# Interface edits in a minibinder against NifW 2

The target was the nitrogenase-stabilizing/protective protein NifW 2 from Cyanobacteriota. Its site consisted of helical surfaces and a short loop in the N-terminal half of the chain, and the binder was a helical miniprotein of 87 residues. All structures and effects on binding described here were computational predictions, not measurements.

Target sequence: MTWDIEQFNKLVSAEEYFEFFQLPYDPRVVQVSRLHILKQFSQSIQEIDANNSQASQAEKLDLYCTALKQAYEVFLSSTPLEQKLFKVFKQKPKNIVMLTEIATS

Starting binder: SLREILEKILELIKSGENAEEYFKKFFNELMELFKNGKSKEYIYDQIKYVENELKFRAEEGGSKLFEDYLDYFIFLAEKFEKIIENQ

Here is the predicted structure of the unmutated complex.
Amino acid sequence: MTWDIEQFNKLVSAEEYFEFFQLPYDPRVVQVSRLHILKQFSQSIQEIDANNSQASQAEKLDLYCTALKQAYEVFLSSTPLEQKLFKVFKQKPKNIVMLTEIATS
Amino acid sequence: SLREILEKILELIKSGENAEEYFKKFFNELMELFKNGKSKEYIYDQIKYVENELKFRAEEGGSKLFEDYLDYFIFLAEKFEKIIENQ
């Protein structure tokens, strides 16, 4: 890995970070969740820096790359459509709960 | 100018549009001012001014969007300050 910390520090837009680390991403997800992804990412960077003060710049950048991927994945699964689908599925098991009560008696 | 850039940032955030391009313009302008002889103190004062403006608007209207952009600006500013300190 040959990522340069000085170049990393110049990045601004959310897409620039993904492109810098050569991470695949869905532009629609980043557009919708950019501020939340970057907030999660920045919090992870603070923890990485606090816990890895002796790590080299290259080692820290590897950890930053993993942190960005993880931050993106949190918001990939949290789209409003997926949440609505999960709510519909949760409403269907109410009859199953009653059957479970009968089985224990 | 920095004032014009800031005014555009505030306008974009208020309208719900993406302000990232103008954050980039702001830091590019700060870098040019620093290279042309402005002190680190002058640069830090400009950053703090923008932080205070975003904070004021987040608090004044209870705006989550201004609050999120404030957090984003602070993150960018911390990285930019590392660049300036290495000069």

In the starting model, binder helix 4 lay across the site, while helix 2 approached the target's L11–S13 loop and nearby charged residues.

## K48R, D68E and E85D

In silico, the affinity of the K48R/D68E/E85D mutant improved over the starting design, and all three edits were carried forward. On helix 4, E68 kept the aspartate's packing against target L35 and added a hydrogen bond to target H36, plausibly through its longer reach. A close approach between like charges, binder K64 and target K39, also disappeared. Positions 48 and 85 made no stable contact, although no edit could be credited separately.

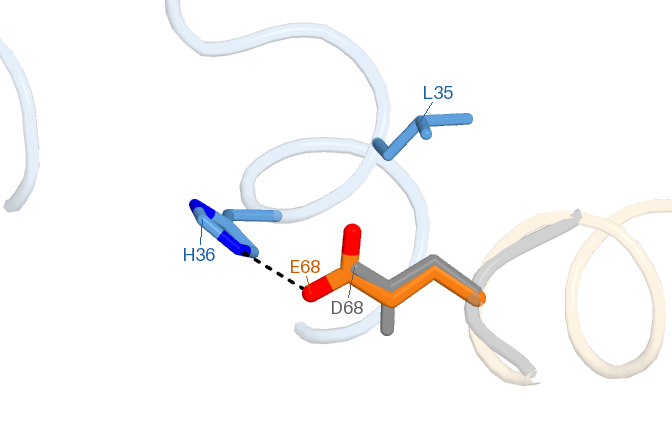
D68E beside target L35 and H36, with the old side chain in gray, the new one in orange and target residues in blue. Each close-up shows one of several predicted models, with close polar atoms joined by dashes; the text follows the consensus of the predictions, so the two can differ.

## F80T

Introducing F80T into the best design so far greatly loosened its predicted grip, and the edit was dropped. F80, on helix 4, had only grazed target N9, and threonine made no lasting contact. So small a change did not explain the result; the aromatic ring may have supported the binder's own fold.

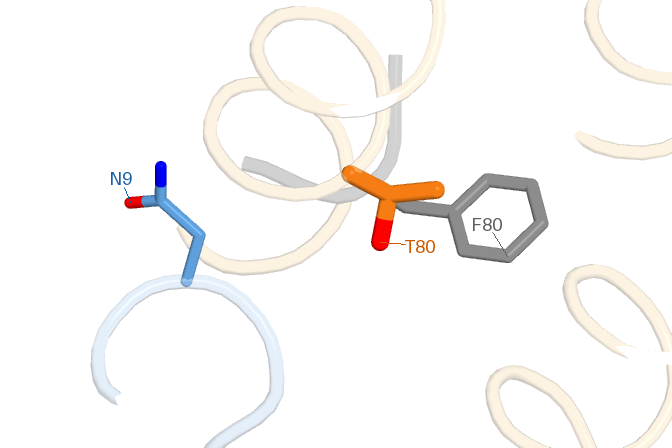
F80T near target N9.

## N18Y and E78H

Binding was modelled for N18Y with E78H, which hurt it severely, and neither was kept. In a binder loop, Y18 still packed on target R34 and added packing and a backbone hydrogen bond with target Q31, while H78 lost a marginal contact with target Q46. Meanwhile, binder Y72 lost its packing on target L35, and binder F75 on target Y17 and F41. The new loop contact may have come at the cost of seating helix 4.

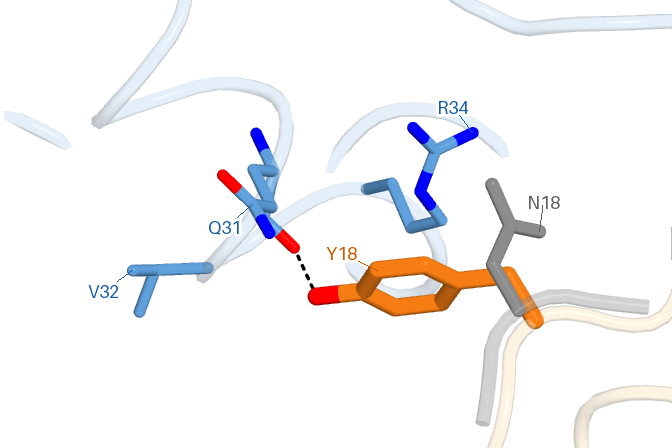
N18Y with target Q31, V32 and R34.

## K64E

K64E was predicted to roughly preserve the affinity of the best design so far, and was not adopted. Neither lysine nor glutamate at this helix 4 position engaged the target consistently. Binder N18 lost its packing on target R34, at little apparent cost.

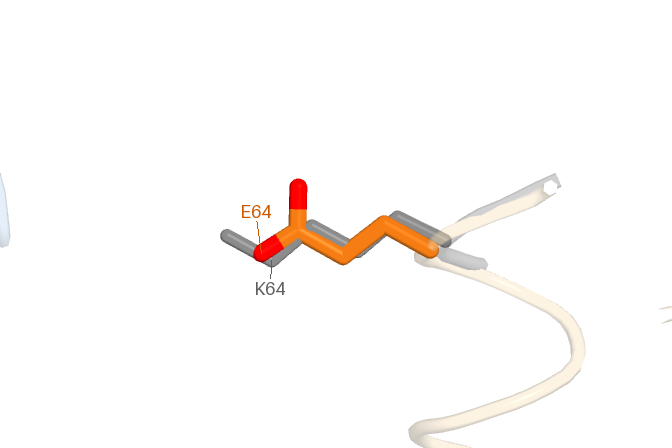
K64E, with no target residue close enough to be drawn.

## D71W and K82Y

The computed change in binding for D71W with K82Y was a large decrease, and both were discarded. On helix 4, tryptophan still packed against target K39 but could not replace the aspartate's salt bridge, and position 82 remained peripheral. Lost charge or added bulk at either position could have been responsible.

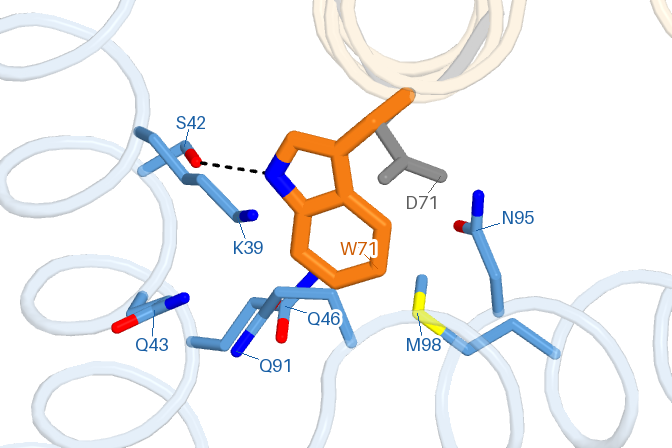
D71W near target K39, S42, Q43 and Q46, with the old binder laid onto the new pose.

## N18S, F56E and K79R

In silico, the N18S/F56E/K79R mutant was on par with the best design so far, which stayed in place. S18 let go of target R34, and position 56 on helix 3 remained out of contact. On helix 4, K79 had hydrogen-bonded to target Y17 and the L11 backbone. Arginine bonded to target N9 instead and still packed on F8 and N9, suggesting that another long, cationic donor could serve.

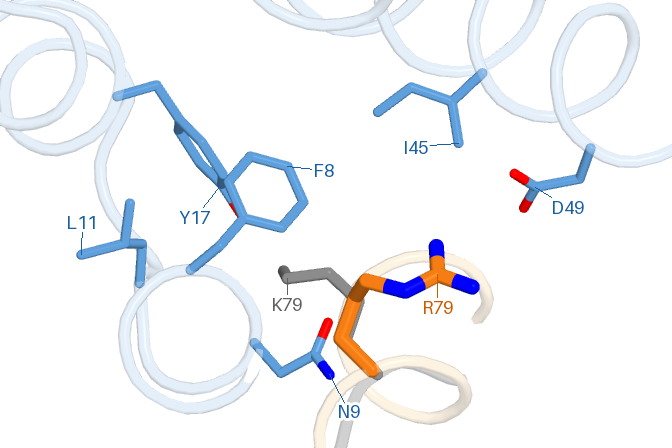
K79R among target F8, N9, L11 and Y17.

## E53Q and E78G

Grafting E53Q and E78G onto the best design so far improved its modelled grip, and both were carried forward. Neither Q53 on helix 3 nor G78 on helix 4 held a target contact, so the effect was probably indirect. Hydrogen bonds appeared from binder Y72 to target Y17 and from binder K79 to the target F8 backbone, while binder D71 lost its salt bridge and Y72 and F75 lost some packing. This mixed exchange offered no clear explanation.

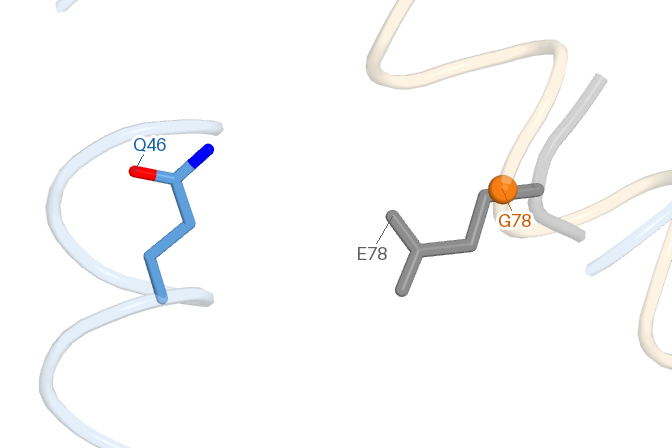
E78G near target Q46.

## K79H

Binding was computed for K79H, which weakened it greatly, so lysine stayed. Histidine still packed on target F8 and N9 but lost the hydrogen bonds to target Y17 and the F8 and L11 backbones. Shorter and mostly neutral, it presumably could not stand in for an ammonium group among these oxygen atoms. Contacts recovered elsewhere, including the salt bridge of binder D71, did not compensate.

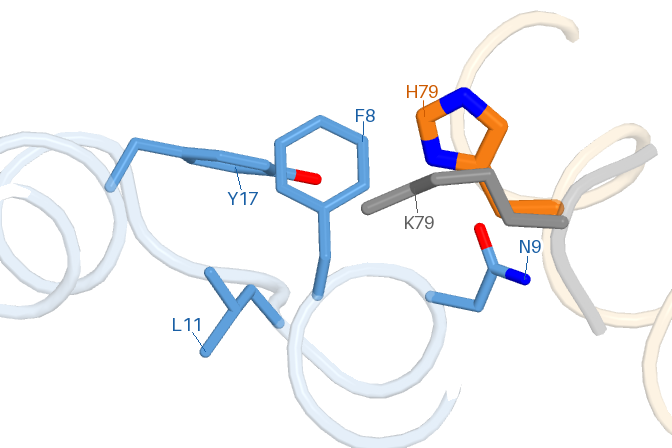
K79H with target F8, N9, L11 and Y17.

## L76Q

L76Q, compared with the best design so far, was predicted to enhance affinity, and it was retained. On helix 4, glutamine preserved leucine's packing against target V12 and added a hydrogen bond to target Y17, which binder Y72 ceased to make. Its amide seemed well suited to a spot where a nonpolar surface adjoined a hydroxyl group. Elsewhere, binder E68 re-engaged target L35 and H36, while binder K79 lost its bond to the target F8 backbone.

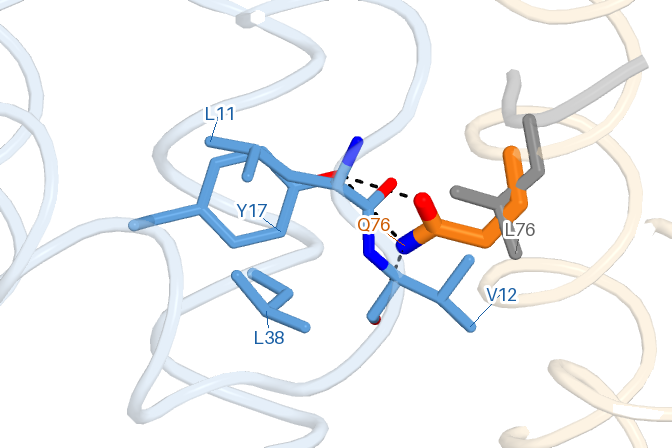
L76Q among target L11, V12, Y17 and L38.

## I83V

For I83V, the predicted change in binding was negligible, and isoleucine was kept. Both side chains packed on target N9 and K10 near the end of helix 4, so the extra carbon apparently mattered little.

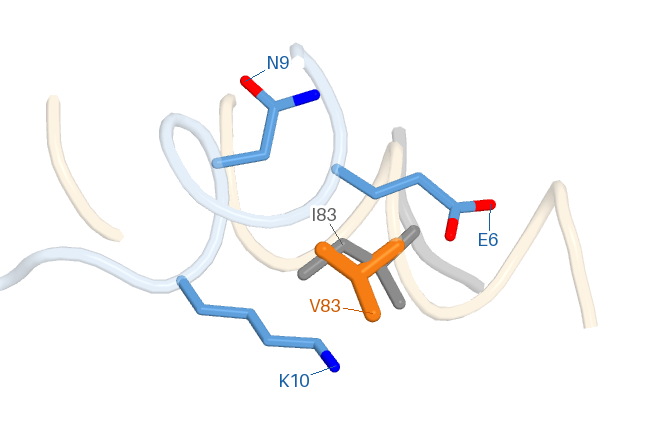
I83V beside target E6, N9 and K10.

## E68V

In silico, the affinity of the E68V mutant fell far below that of the best design so far, and the edit was rejected. Valine still touched target L35 but neither packed on nor bonded to H36, and binder D71 lost its packing on target K39. Nonpolar contact alone appeared insufficient here.

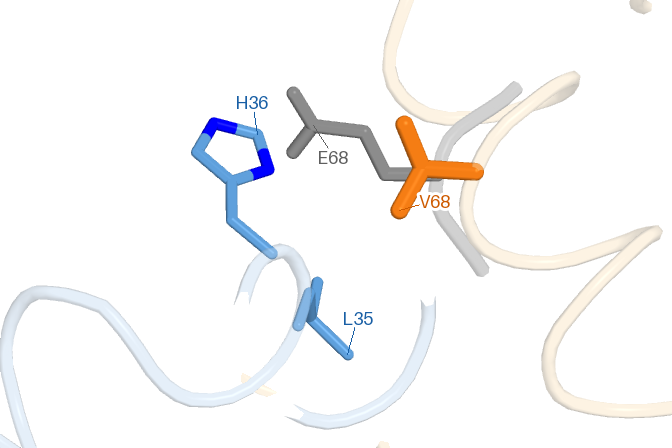
E68V beside target L35 and H36.

## E20H, Y72Q and F75R

Adding E20H, Y72Q and F75R sharply loosened the predicted grip, and none was kept. The mutant could not be placed reliably, so only the former contacts offered clues. On helix 2, E20 had formed a salt bridge with target R34 and bonded to the A14 backbone. Y72 had packed on target L35 and L38, and F75 on target Y17, F41, S42 and I45. Putting a charge into that largely hydrophobic patch was one plausible cause.

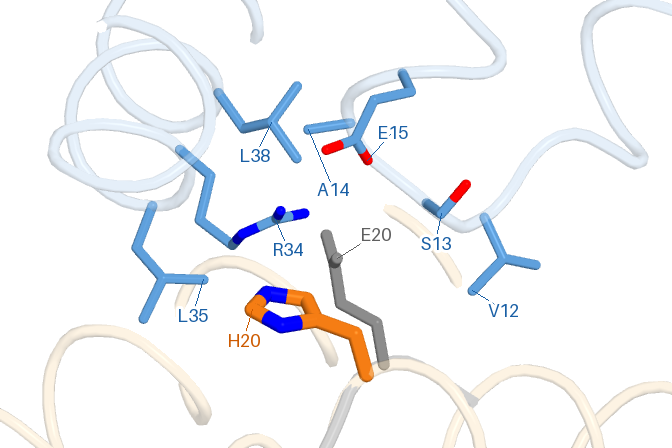
E20H near target S13, A14, E15 and R34, with the mutant laid onto the earlier design's pose.

## E68F and F75I

Binding was modelled for E68F with F75I, which hurt it badly, and both were dropped. No dependable pose emerged. Phenylalanine could not reproduce the glutamate's hydrogen bond to target H36, and the smaller, branched isoleucine may have underfilled the patch around target F41 and I45.

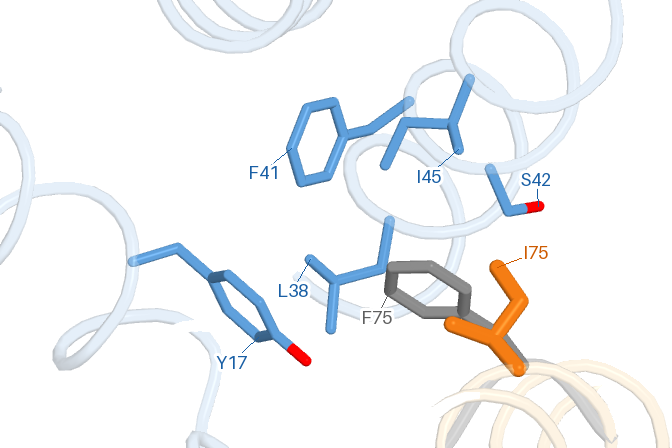
F75I near target Y17, L38, F41, S42 and I45, with the mutant laid onto the earlier design's pose.

## E20A, E68R and Y72F

Together, E20A, E68R and Y72F were predicted to leave affinity about the same, and they were not adopted. A20 gave up the glutamate's contacts, and F72, lacking the hydroxyl, only brushed target V12, whose backbone the tyrosine had bonded. R68 left target L35 and H36 to pack on V12 and form a salt bridge with E16. Because the binder sat differently, this did not show that the old contacts were dispensable in the original pose.

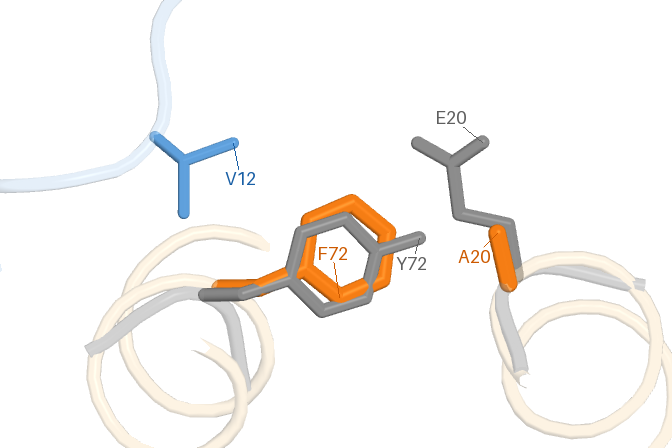
E20A and Y72F near target V12, with the old binder laid onto the new pose.

## F27Y

The computed effect of F27Y was a decrease in binding, so phenylalanine remained. Either ring, on helix 2, made only glancing contact with target V12, which left the loss unexplained.

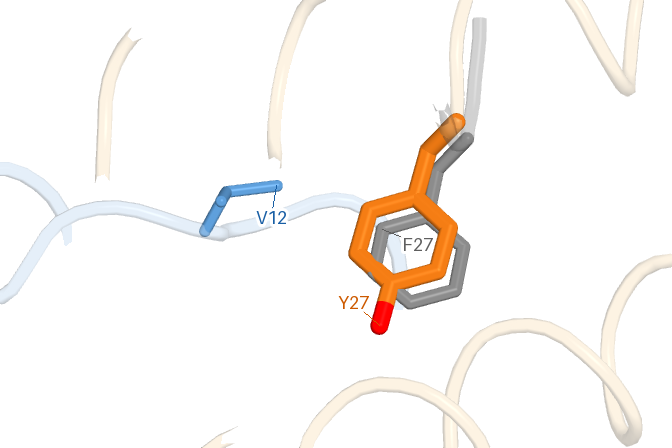
F27Y near target V12.

## F75M, Q76Y and K79I

In silico, the affinity of the F75M/Q76Y/K79I mutant declined steeply, and it was set aside. Its placement was uncertain. The edits removed an aromatic ring, an amide and an ammonium group that had all met target Y17, probably disrupting both packing and hydrogen bonding there.

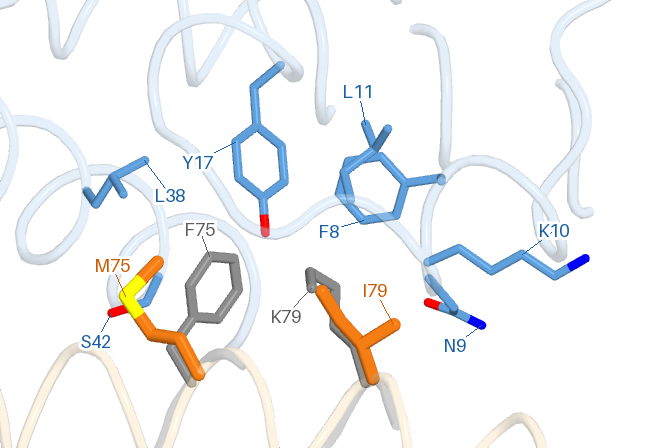
F75M and K79I near target F8, N9, L11, Y17 and S42, with the mutant laid onto the earlier design's pose.

## K24F, L65W and Q76M

Grafting K24F, L65W and Q76M onto the best design so far greatly weakened its modelled grip, and none was retained. The pose was unresolved. On helix 2, K24 had packed on target V12 and paired with E16, a salt bridge unavailable to phenylalanine. Methionine lacked the amide that had bonded to target Y17, and tryptophan added bulk where L65 had scarcely reached target L35. Any of these could have contributed.

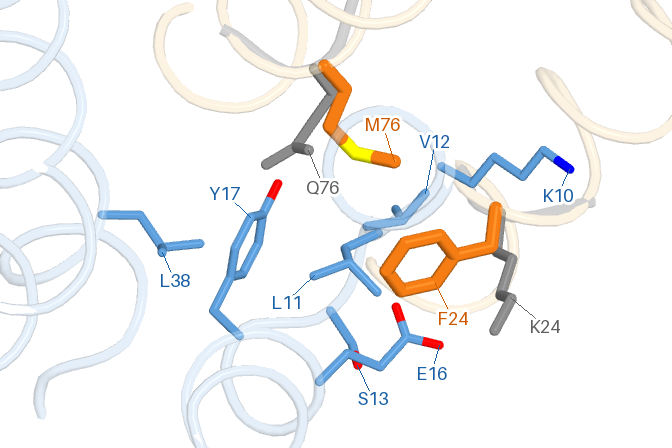
K24F and Q76M near target V12, E16 and Y17, with the mutant laid onto the earlier design's pose.

## K24E and K79R

Binding was computed for K24E with K79R, which reduced it drastically, and both were rejected. No trustworthy pose was found. Since K79R had been tolerated in an earlier combination, the likelier cause was a negative charge facing target E16, although K24E was never tested alone.

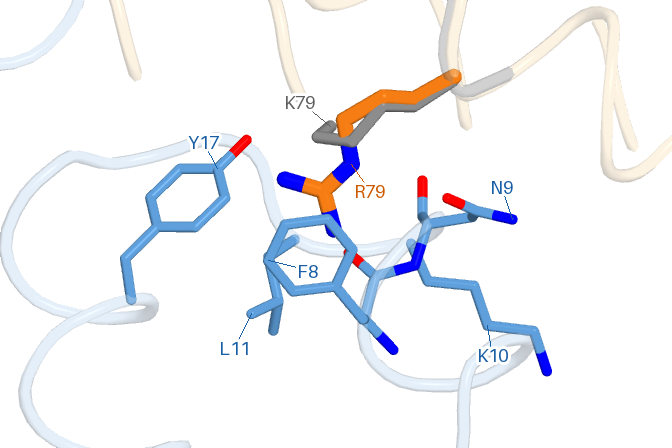
K79R near target F8, N9, L11 and Y17, with the mutant laid onto the earlier design's pose.

## The final design and the target's preferences

The best design overall carried K48R, E53Q, D68E, L76Q, E78G and E85D. It was predicted to bind far better than the start, with a confidently modelled interface that also included a salt bridge between binder K82 and target D49.

Final binder: SLREILEKILELIKSGENAEEYFKKFFNELMELFKNGKSKEYIYDQIRYVENQLKFRAEEGGSKLFEEYLDYFIFQAGKFEKIIDNQ

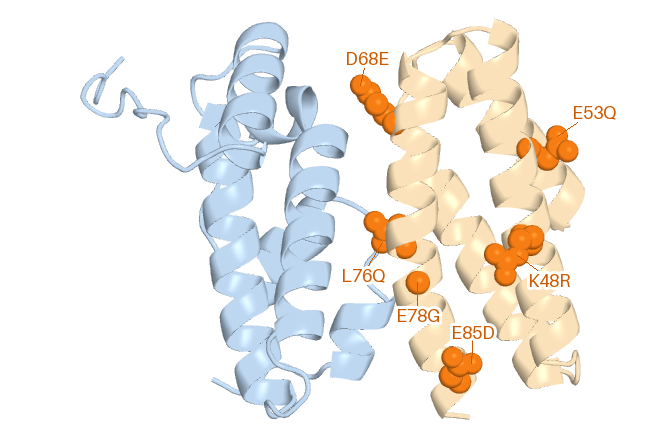
The final complex, with the target in pale blue, the binder in pale orange and side chains that differ from the start as orange spheres.

The predictions favored an interface carried by binder helix 4, with aromatic Y72 on target L35 and L38, and F75 on target Y17, F41 and I45. Around these, they favored polar side chains long enough both to pack and to hydrogen-bond: glutamate at 68 for target H36, glutamine at 76 for target Y17, and a long cation at 79, where lysine reached the target's loop backbone. Complementary charges completed the surface, with binder E20, K24 and D71 facing target R34, E16 and K39, respectively, although the evidence for these and for the aromatic pair came from combined edits. Position 83 accepted isoleucine or valine.

The predictions disfavored valine at 68, histidine at 79, and the edits F80T and F27Y, even though those two phenylalanines hardly met the target. Every combination that replaced binder F75 or K24 also fared much worse in the models, making both positions prudent to preserve.